# A nanobody against a dinitrogenase cofactor biosynthesis domain protein

The surface covered by the binder ran from one face of a helix across neighbouring strands and loops, mixing glutamates and asparagines with hydrophobic side chains. It belonged to a dinitrogenase iron-molybdenum cofactor biosynthesis domain-containing protein from Campylobacterales. The binder was a nanobody of 118 residues. All structures and binding outcomes here were predicted by computation, not measured.

Target sequence: MIVFPVKTNKENASVSPLFGKAKYFAFYDGETVKIEANPYNKGSMIIDWFLSKGVDKIVIKEMGIKPFNKLKNTNIKVLYAGDDKVTTNEVIENFENNTLKLISEEELLIIVKNHKGAKAH

Starting nanobody: QVQLQESGGGLVQPGGSLRLSCIASGRTYFFAATGWFRQVPGKERTFVSGIRGARKKTYYVNSVKGRFTISRDRAKNTVYLQMNSLKPEDTAVYYCAAKSYYKTDAYWGQGTQVTVSS

Structure prediction before any mutation:
């Protein structure tokens, strides 16, 4: 299962640049998408929520330090959504085409250190 | 609401060709999959051909491989089925189907009759 933050609960919602403060997450099980409201305000609780749903990959633009620290203790892989604005259906097709960059722990740390504005908990 | 409209059916002699079209209207987002099914009276609908994802991965039932070609024009929200070397056993109502990422049930067109007869 993959998950990524989205701006709205509408079909084909735009990917959110926010992670911890994202309003919604899209969960893709390989067949269908379910968009769920973010029930948490802390990044570590969001990662635990993803684990409970069987998530093994996340697609992001940015991430705060708290979810990053929690991810290091998991087998969840991190993929980059890209620099351009993208929609839910585009992320899924890019994922299925293997065109999303797999992010190493070192690369993710750089993203986390460059993170400005909203903080994930 | 999504609606699918098929066209291009008709009567053709064995060995002939037809091109089916399916135009989607309503919500125009990319579908997860689109394809064609066919139904002979008194039998269940059966899979004919499908196209999935951005990679345009295509699928065919064995009885139509090499004779039928599925294609897609996303700019026109249209899926095509080129049917060559038609046989009497291809006679059926052909249905367009589309699967969204967001619903479990597929959308279906009304069907178009294809008749292959001398």
């Amino acid at each position: 299962m993959i998950v990524f933050p989205v701006k709205t609960n509408k079909e084909n919602a735009s990917v959110s640049p926010l992670f911890g403060k994202a309003k919604y997450f899209a969960f893709y099980d390989g067949e269908t998408v379910k968009i769920e409201a973010n029930p948490y305000n802390k990044g570590s609780m969001i990662i635990d929520w993803f684990l409970s749903k069987g998530v093994d990959k996340i697609v992001i633009k940015e991430m705060g330090i708290k979810p990053f620290n929690k991810l290091k203790n998991t087998n969840i892989k991190v993929l980059y959504a890209g620099d351009d604005k993208v929609t839910t259906n585009e992320v899924i097709e890019n994922f299925e085409n293997n065109t999303l960059k797999l992010i190493s722990e070192e690369e993710l740390l750089i993203i986390v250190k460059n993170h400005k504005g909203a903080k994930a908990h | 609401q999504v609606q699918l409209q098929e066209s291009g059916g008709g009567l053709v002699q064995p060995g002939g060709s037809l091109r089916l079209s399916c135009i989607a209207s309503g919500r125009t987002y990319f579908f997860a999959a689109t394809g064609w099914f066919r139904q002979v009276p008194g039998k269940e609908r059966t899979f004919v051909s499908g196209i999935r994802g951005a990679r345009k991965k295509t699928y065919y039932v064995n009885s139509v491989k090499g004779r039928f070609t599925i294609s897609r024009d996303r700019a026109k929200n249209t899926v095509y089925l080129q049917m060559n070397s038609l046989k009497p056993e291809d006679t059926a109502v052909y249905y367009c189907a589309a699967k969204s990422y967001y619903k479990t049930d597929a959308y279906w067109g009304q069907g178009t009759q294809v008749t292959v007869s001398s």

Numbering is sequential along each chain, not by an antibody scheme. Each step applied one or more swaps to the baseline, the best nanobody up to that point.

## 1. Tyr102Asp

Tyr102Asp was predicted to disfavor complex formation strongly and was dropped. In the binder's CDR3 loop, the tyrosine had rested against target Glu11, Val33, Thr88 and Asn89, hydrogen-bonding to Asn89 and the Asn12 backbone. The variant could not be placed reliably, but a small acid probably suited this partly hydrophobic site beside a glutamate poorly.

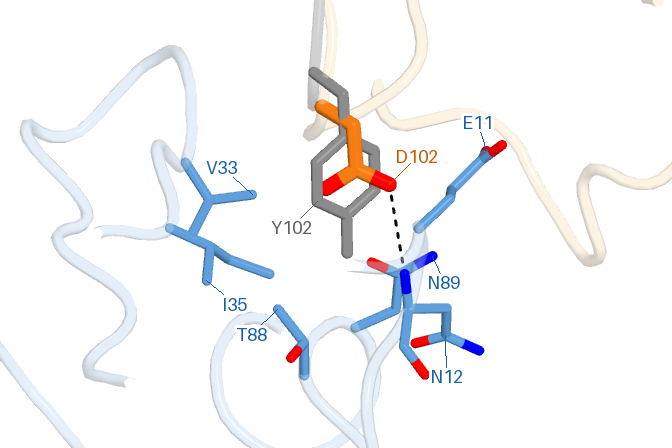
Tyr102Asp, with the old side chain gray, the new one orange, and target residues including Glu11, Val33 and Asn89 blue. Dashes in these pictures mark polar contacts in a single prediction; the text goes by what most predictions agree on, which may be fewer bonds.

## 2. Tyr101Pro

There was reason to expect that Tyr101Pro made binding weaker, so the baseline stood. This CDR3 tyrosine had packed against target Tyr28, Asn89 and Ile92. Proline kept the backbone hydrogen bond to target Val33 and leaned on that residue, but gave up the ring's contacts. Gains elsewhere, including a salt bridge from binder Lys103 to target Glu11, apparently did not compensate.

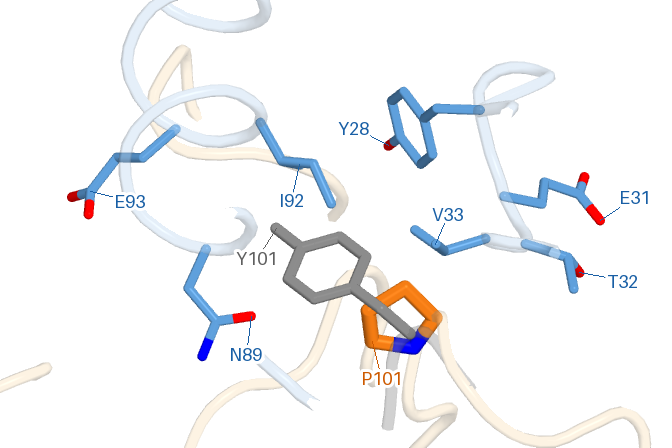
Tyr101Pro beside target Tyr28, Val33, Asn89 and Ile92.

## 3. Arg55Ser, Tyr101Pro and Tyr102Trp

With Arg55Ser, Tyr101Pro and Tyr102Trp, the binder's predicted hold tightened, and all three entered the baseline. Tryptophan kept the hydrogen bond to target Asn89, lost the one to Asn12, and extended its packing to Asn12 and Ile35. Proline lay against target Val33 and Ile92 with its backbone bond intact. In CDR2, serine surrendered arginine's hydrogen bonds to target Glu96 and Asn97.

Binder Phe30 also settled against target Asn89 and Ile92. The broader tryptophan ring was a plausible source of the gain, especially as proline alone had fared worse, but no variant isolated it.

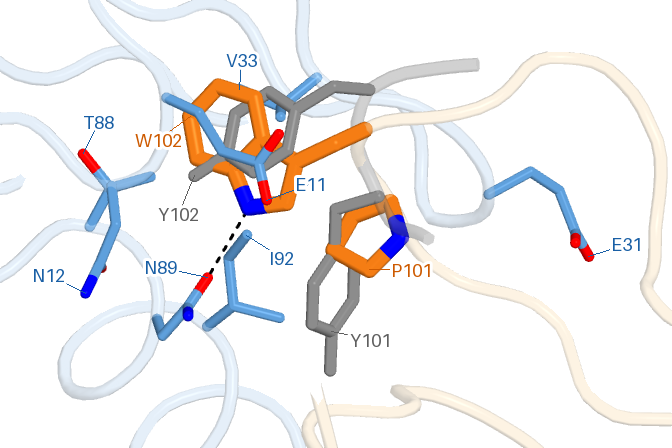
Tyr102Trp and Tyr101Pro among target Glu11, Asn12, Val33, Asn89 and Ile92.

## 4. Lys99Ser

The bottom line on Lys99Ser was much poorer predicted binding, and lysine stayed. From CDR3 it had hydrogen-bonded to target Thr32 and the Glu31 backbone. Serine made no lasting contact, presumably because it was too short to reach that loop.

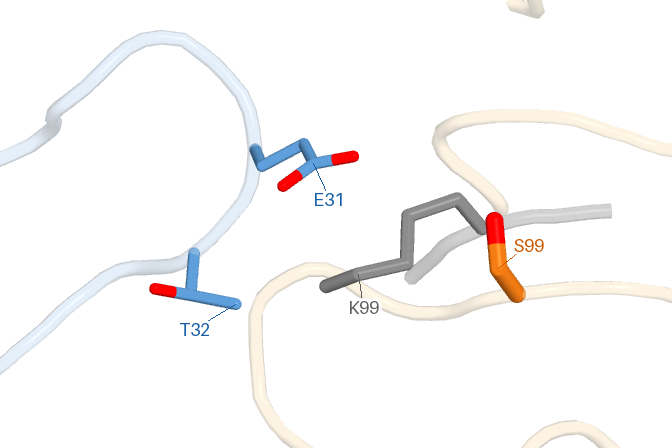
Lys99Ser with target Glu31 and Thr32.

## 5. Ser100Thr

Carrying Ser100Thr, the nanobody was predicted to bind more weakly than the baseline, which was retained. Either residue only grazed target Glu31, but neighbouring binder Lys99 lost its hydrogen bond to that glutamate's backbone. Threonine's branch may have disturbed the shape of CDR3.

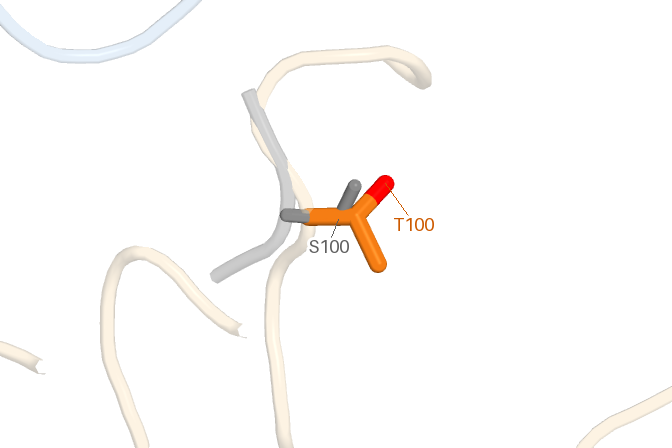
Ser100Thr, with no target residue near enough to draw.

## 6. Arg52Gln

Arg52Gln was expected to disfavor complex formation heavily and was set aside. The CDR2 arginine had formed a salt bridge with target Glu96 and hydrogen bonds to Tyr28 and the Gly30 backbone. No dependable pose emerged for the variant; a shorter, neutral glutamine probably could not sustain that network.

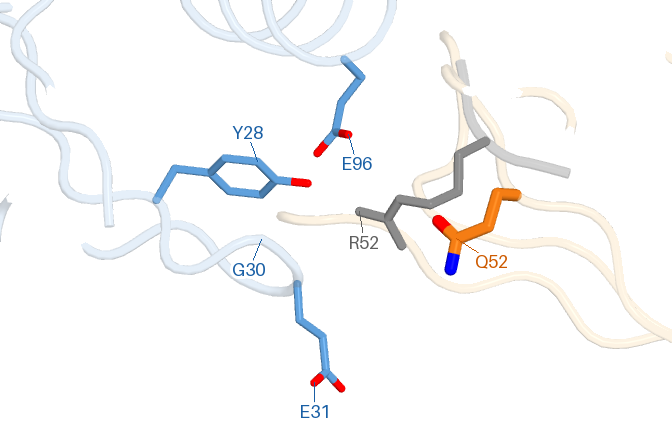
Arg52Gln facing target Tyr28, Gly30, Glu31 and Glu96.

## 7. Ala32Ile

There was reason to expect that Ala32Ile made binding stronger, and it joined the baseline. In CDR1, alanine had merely brushed target Tyr28 and Ile92, whereas isoleucine packed against target Glu31. Better filling of this space apparently outweighed the loss of the hydrogen bond from binder Arg52 to target Tyr28.

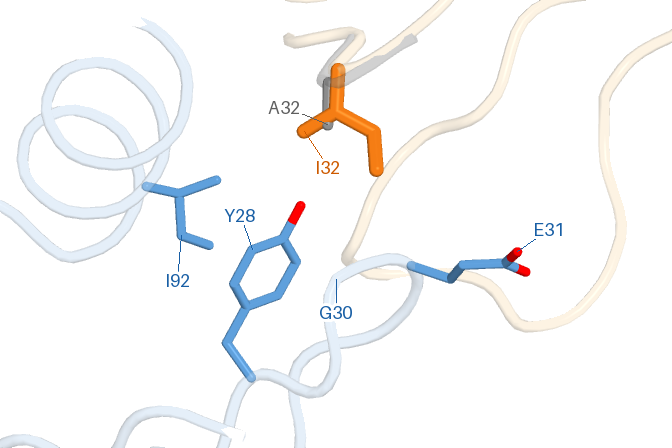
Ala32Ile near target Tyr28, Gly30, Glu31 and Ile92.

## 8. Gly53Met, Ser100Ala and Thr104Leu

With Gly53Met, Ser100Ala and Thr104Leu, the modelled hold loosened sharply, and none was kept. The original residues had made only glancing contact: binder Gly53 with target Glu96 and Asn97, Ser100 with target Glu31, and Thr104 with target Thr32. The variant had no trustworthy pose, and the loss could not be assigned to any one swap.

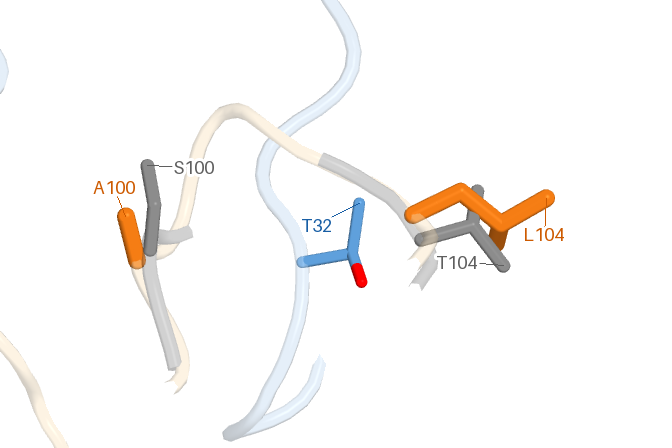
Thr104Leu and Ser100Ala with target Thr32.

## 9. Tyr29Leu

Tyr29Leu came down to improved predicted binding and was carried forward. Although this CDR1 tyrosine had touched target Glu11 and Asn12 in the starting design, it no longer made steady contact, and neither did leucine. The contacts did not explain the gain.

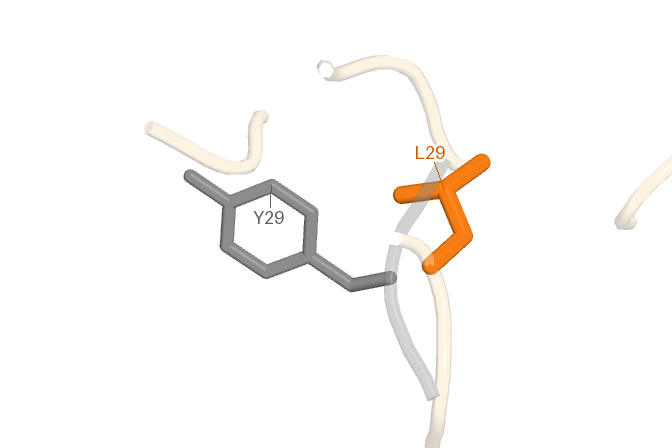
Tyr29Leu, with no target residue within drawing range.

## 10. Gly53Leu

Carrying Gly53Leu, the nanobody was expected to bind about as well as the baseline, which stayed unchanged. Glycine had skimmed target Asn97, while leucine found no steady partner. Next door, binder Ala54 traded a backbone hydrogen bond to target Asn97 for packing against Glu93 and Glu96, perhaps an even exchange.

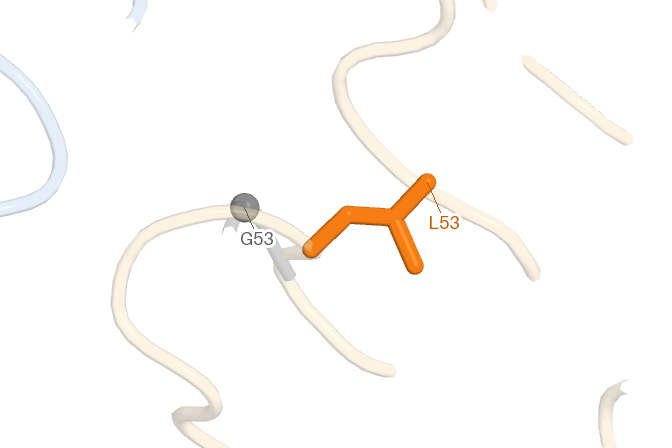
Gly53Leu, with no target residue close enough to appear.

## 11. Thr34Met, Gly53Leu and Lys56Gly

Together, Thr34Met, Gly53Leu and Lys56Gly were predicted to favor complex formation, giving a new baseline. None of these positions held a steady target contact before or after. Binder Ala54 again lost its bond to target Asn97 and gained packing against Glu96. Since Gly53Leu alone had been neutral, the other swaps or the combination presumably mattered, possibly through loop shape.

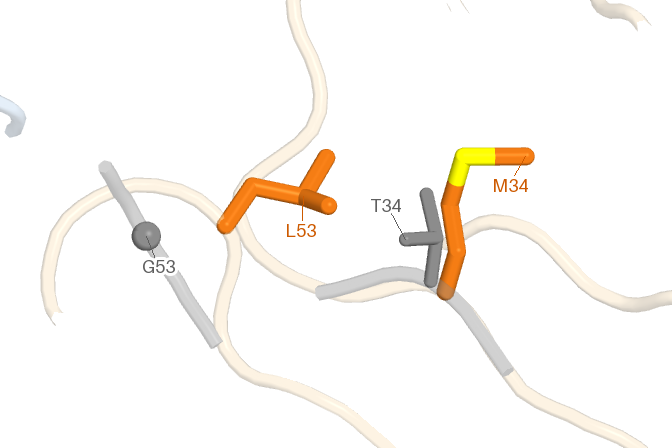
Gly53Leu and Thr34Met, with no target residue near enough to draw.

## 12. Trp102Asp

There was reason to expect that Trp102Asp made binding far weaker, so tryptophan remained. Aspartate still hydrogen-bonded to target Asn89, but forfeited the ring's packing and put a negative charge near target Glu11. The salt bridge from binder Arg74 to target Glu93 also disappeared. As in step 1, the site appeared to need bulk that a small acid could not supply.

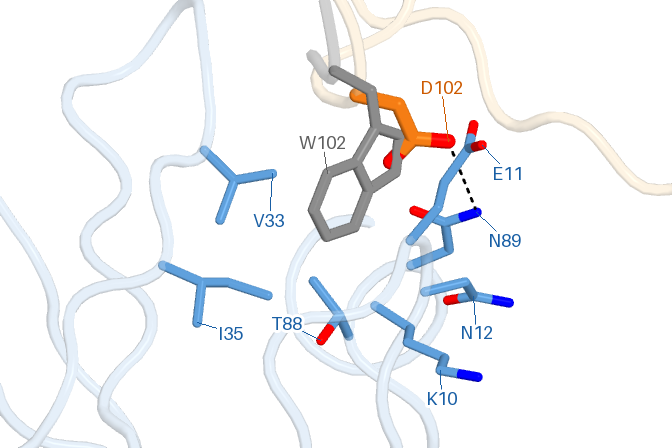
Trp102Asp among target Glu11, Asn12, Val33, Ile35, Thr88 and Asn89.

## 13. Ile32Tyr

With Ile32Tyr, the computed hold loosened greatly, and the swap was discarded. Tyrosine packed against target Glu31 as isoleucine had, and binder Ala54 even gained contact with target Glu93, so the contacts left the loss unexplained. Taken with step 7, the result suggested a space suited to a medium-sized side chain.

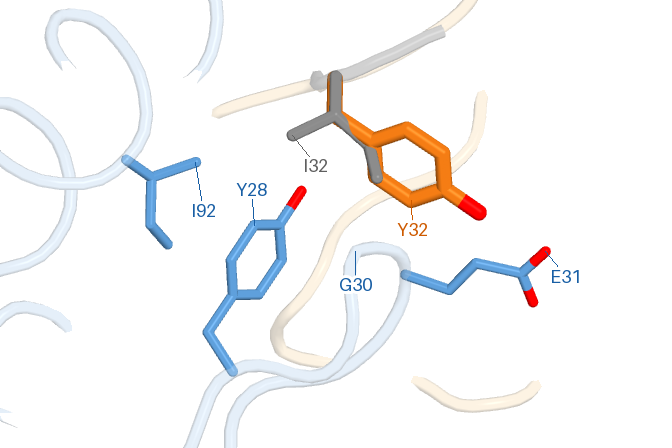
Ile32Tyr beside target Tyr28, Gly30, Glu31 and Ile92.

## 14. Arg52Phe

The bottom line on Arg52Phe was poorer predicted binding, and arginine stayed. Phenylalanine could offer neither the salt bridge to target Glu96 nor the hydrogen bond to the Gly30 backbone, and it found no stable packing in their place. Binder Ala54 also lost contact with target Glu96.

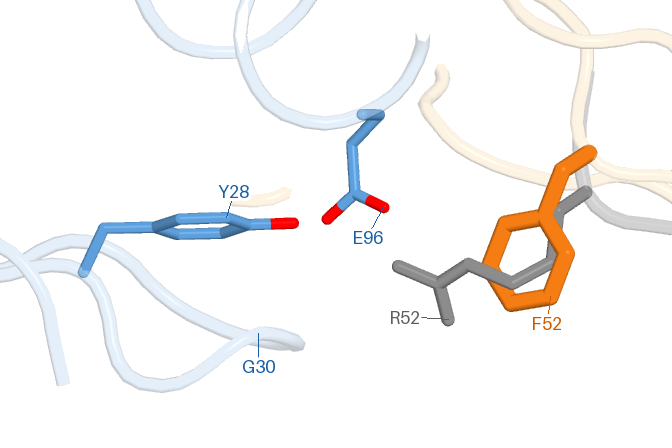
Arg52Phe with target Tyr28, Gly30 and Glu96.

## 15. Ser55Ala

Carrying Ser55Ala, the nanobody was predicted to bind much like the baseline, so serine remained. Both residues lay at the fringe of target Glu96 and Asn97, where the hydroxyl seemed to contribute little.

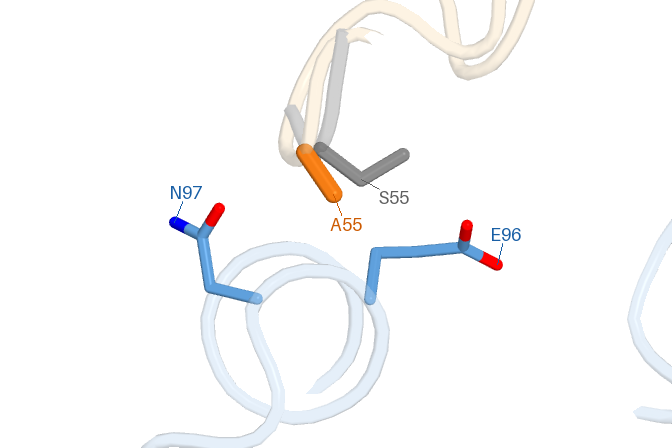
Ser55Ala near target Glu96 and Asn97.

## 16. Arg52Gln

On this later baseline, Arg52Gln was predicted to disfavor complex formation and was not kept. Glutamine hydrogen-bonded to target Glu96, but the salt bridge and the bond to the target's Gly30 backbone were gone. The setback was milder than in step 6, yet a neutral donor still seemed an incomplete substitute for arginine's charge and reach.

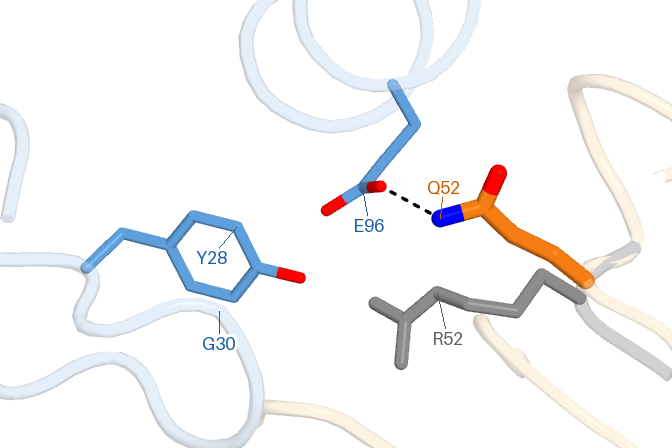
Arg52Gln beside target Tyr28, Gly30 and Glu96.

## 17. Ser55Tyr, Pro101Phe and Lys103Asn

There was reason to expect that Ser55Tyr, Pro101Phe and Lys103Asn made binding much weaker, and the baseline stood. Tyrosine lay along target Glu96, Asn97 and Asn98 and bonded to the Glu96 backbone. Phenylalanine kept proline's contacts and added packing against target Tyr28, Val33 and Asn89, while asparagine, like lysine, scarcely reached target Thr32.

Binder Phe30, however, lost contact with target Ile92, and a positive charge was removed near an acidic surface. Either might have mattered, but no swap was isolated. Added contacts did not guarantee a better prediction.

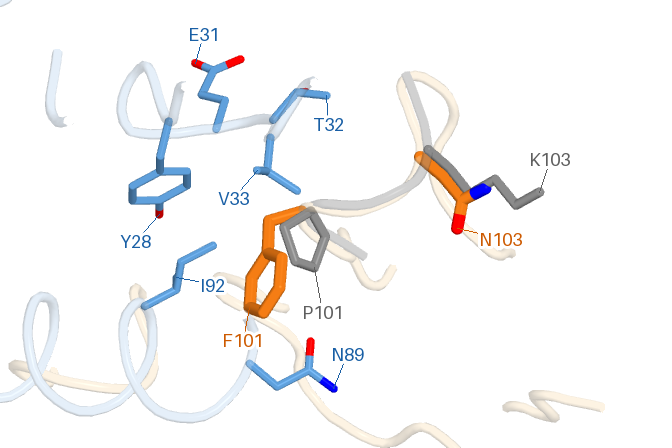
Pro101Phe and Lys103Asn with target Tyr28, Thr32, Val33, Asn89 and Ile92.

## 18. Ser100Gly

With Ser100Gly, the predicted hold loosened markedly, and serine was retained. The position still only grazed target Glu31, but its surroundings shifted. Binder Phe30 left target Asn89, binder Ile32 moved from target Glu31 to Tyr28, and binder Arg74 exchanged its salt bridge with target Glu93 for a hydrogen bond to Asn97. Since threonine had also fared worse, serine probably helped set the conformation of CDR3.

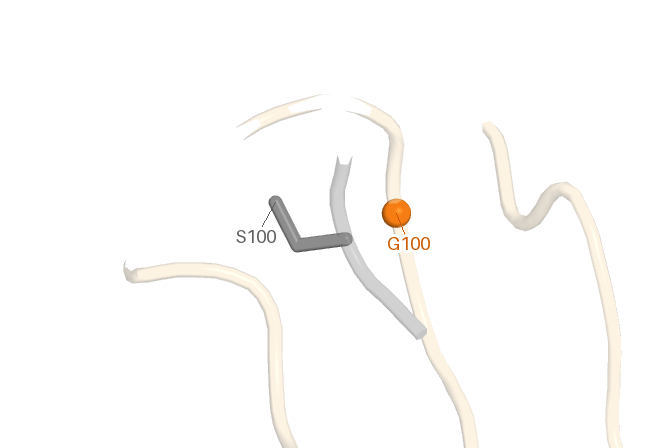
Ser100Gly, with no target residue within drawing range.

## The resulting design and the target's preferences

The best design came from step 11 and was predicted to bind far better than the start, with a confidently modelled interface. It carried Tyr29Leu, Ala32Ile, Thr34Met, Gly53Leu, Arg55Ser, Lys56Gly, Tyr101Pro and Tyr102Trp.

Final nanobody: QVQLQESGGGLVQPGGSLRLSCIASGRTLFFIAMGWFRQVPGKERTFVSGIRLASGKTYYVNSVKGRFTISRDRAKNTVYLQMNSLKPEDTAVYYCAAKSPWKTDAYWGQGTQVTVSS

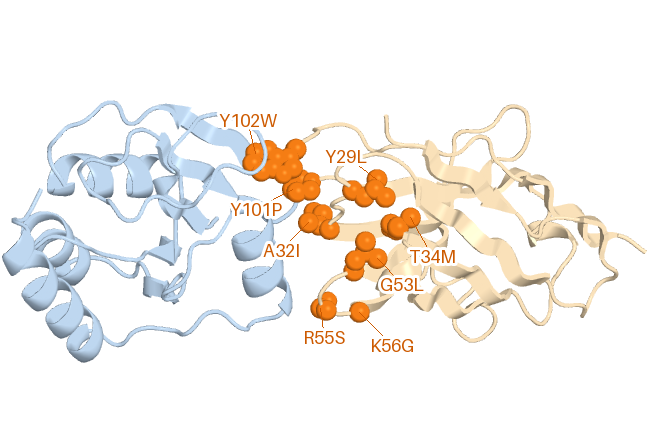
The final complex, with the target pale blue, the binder pale orange, and side chains that differ from the start as orange spheres.

The predictions favored a large aromatic at binder position 102, spread across target Glu11, Asn12, Val33, Ile35 and Thr88 and hydrogen-bonded to Asn89. Beside it, position 101 supplied a backbone bond to target Val33, although proline there succeeded only alongside other swaps. Binder Phe30 covered the target helix, and a medium-sized hydrophobic residue at position 32 met target Glu31.

Around this packing, the predictions favored long, positive binder side chains: Arg52 for target Glu96 and Gly30, and Lys99 for target Glu31 and Thr32. Framework Arg74, never varied, paired with target Glu93. Serine was preferred at binder position 100 despite its slight contact. The choices to avoid in the binder were aspartate at 102, neutral replacements at 52, a short side chain at 99, tyrosine at 32, and glycine or threonine at 100.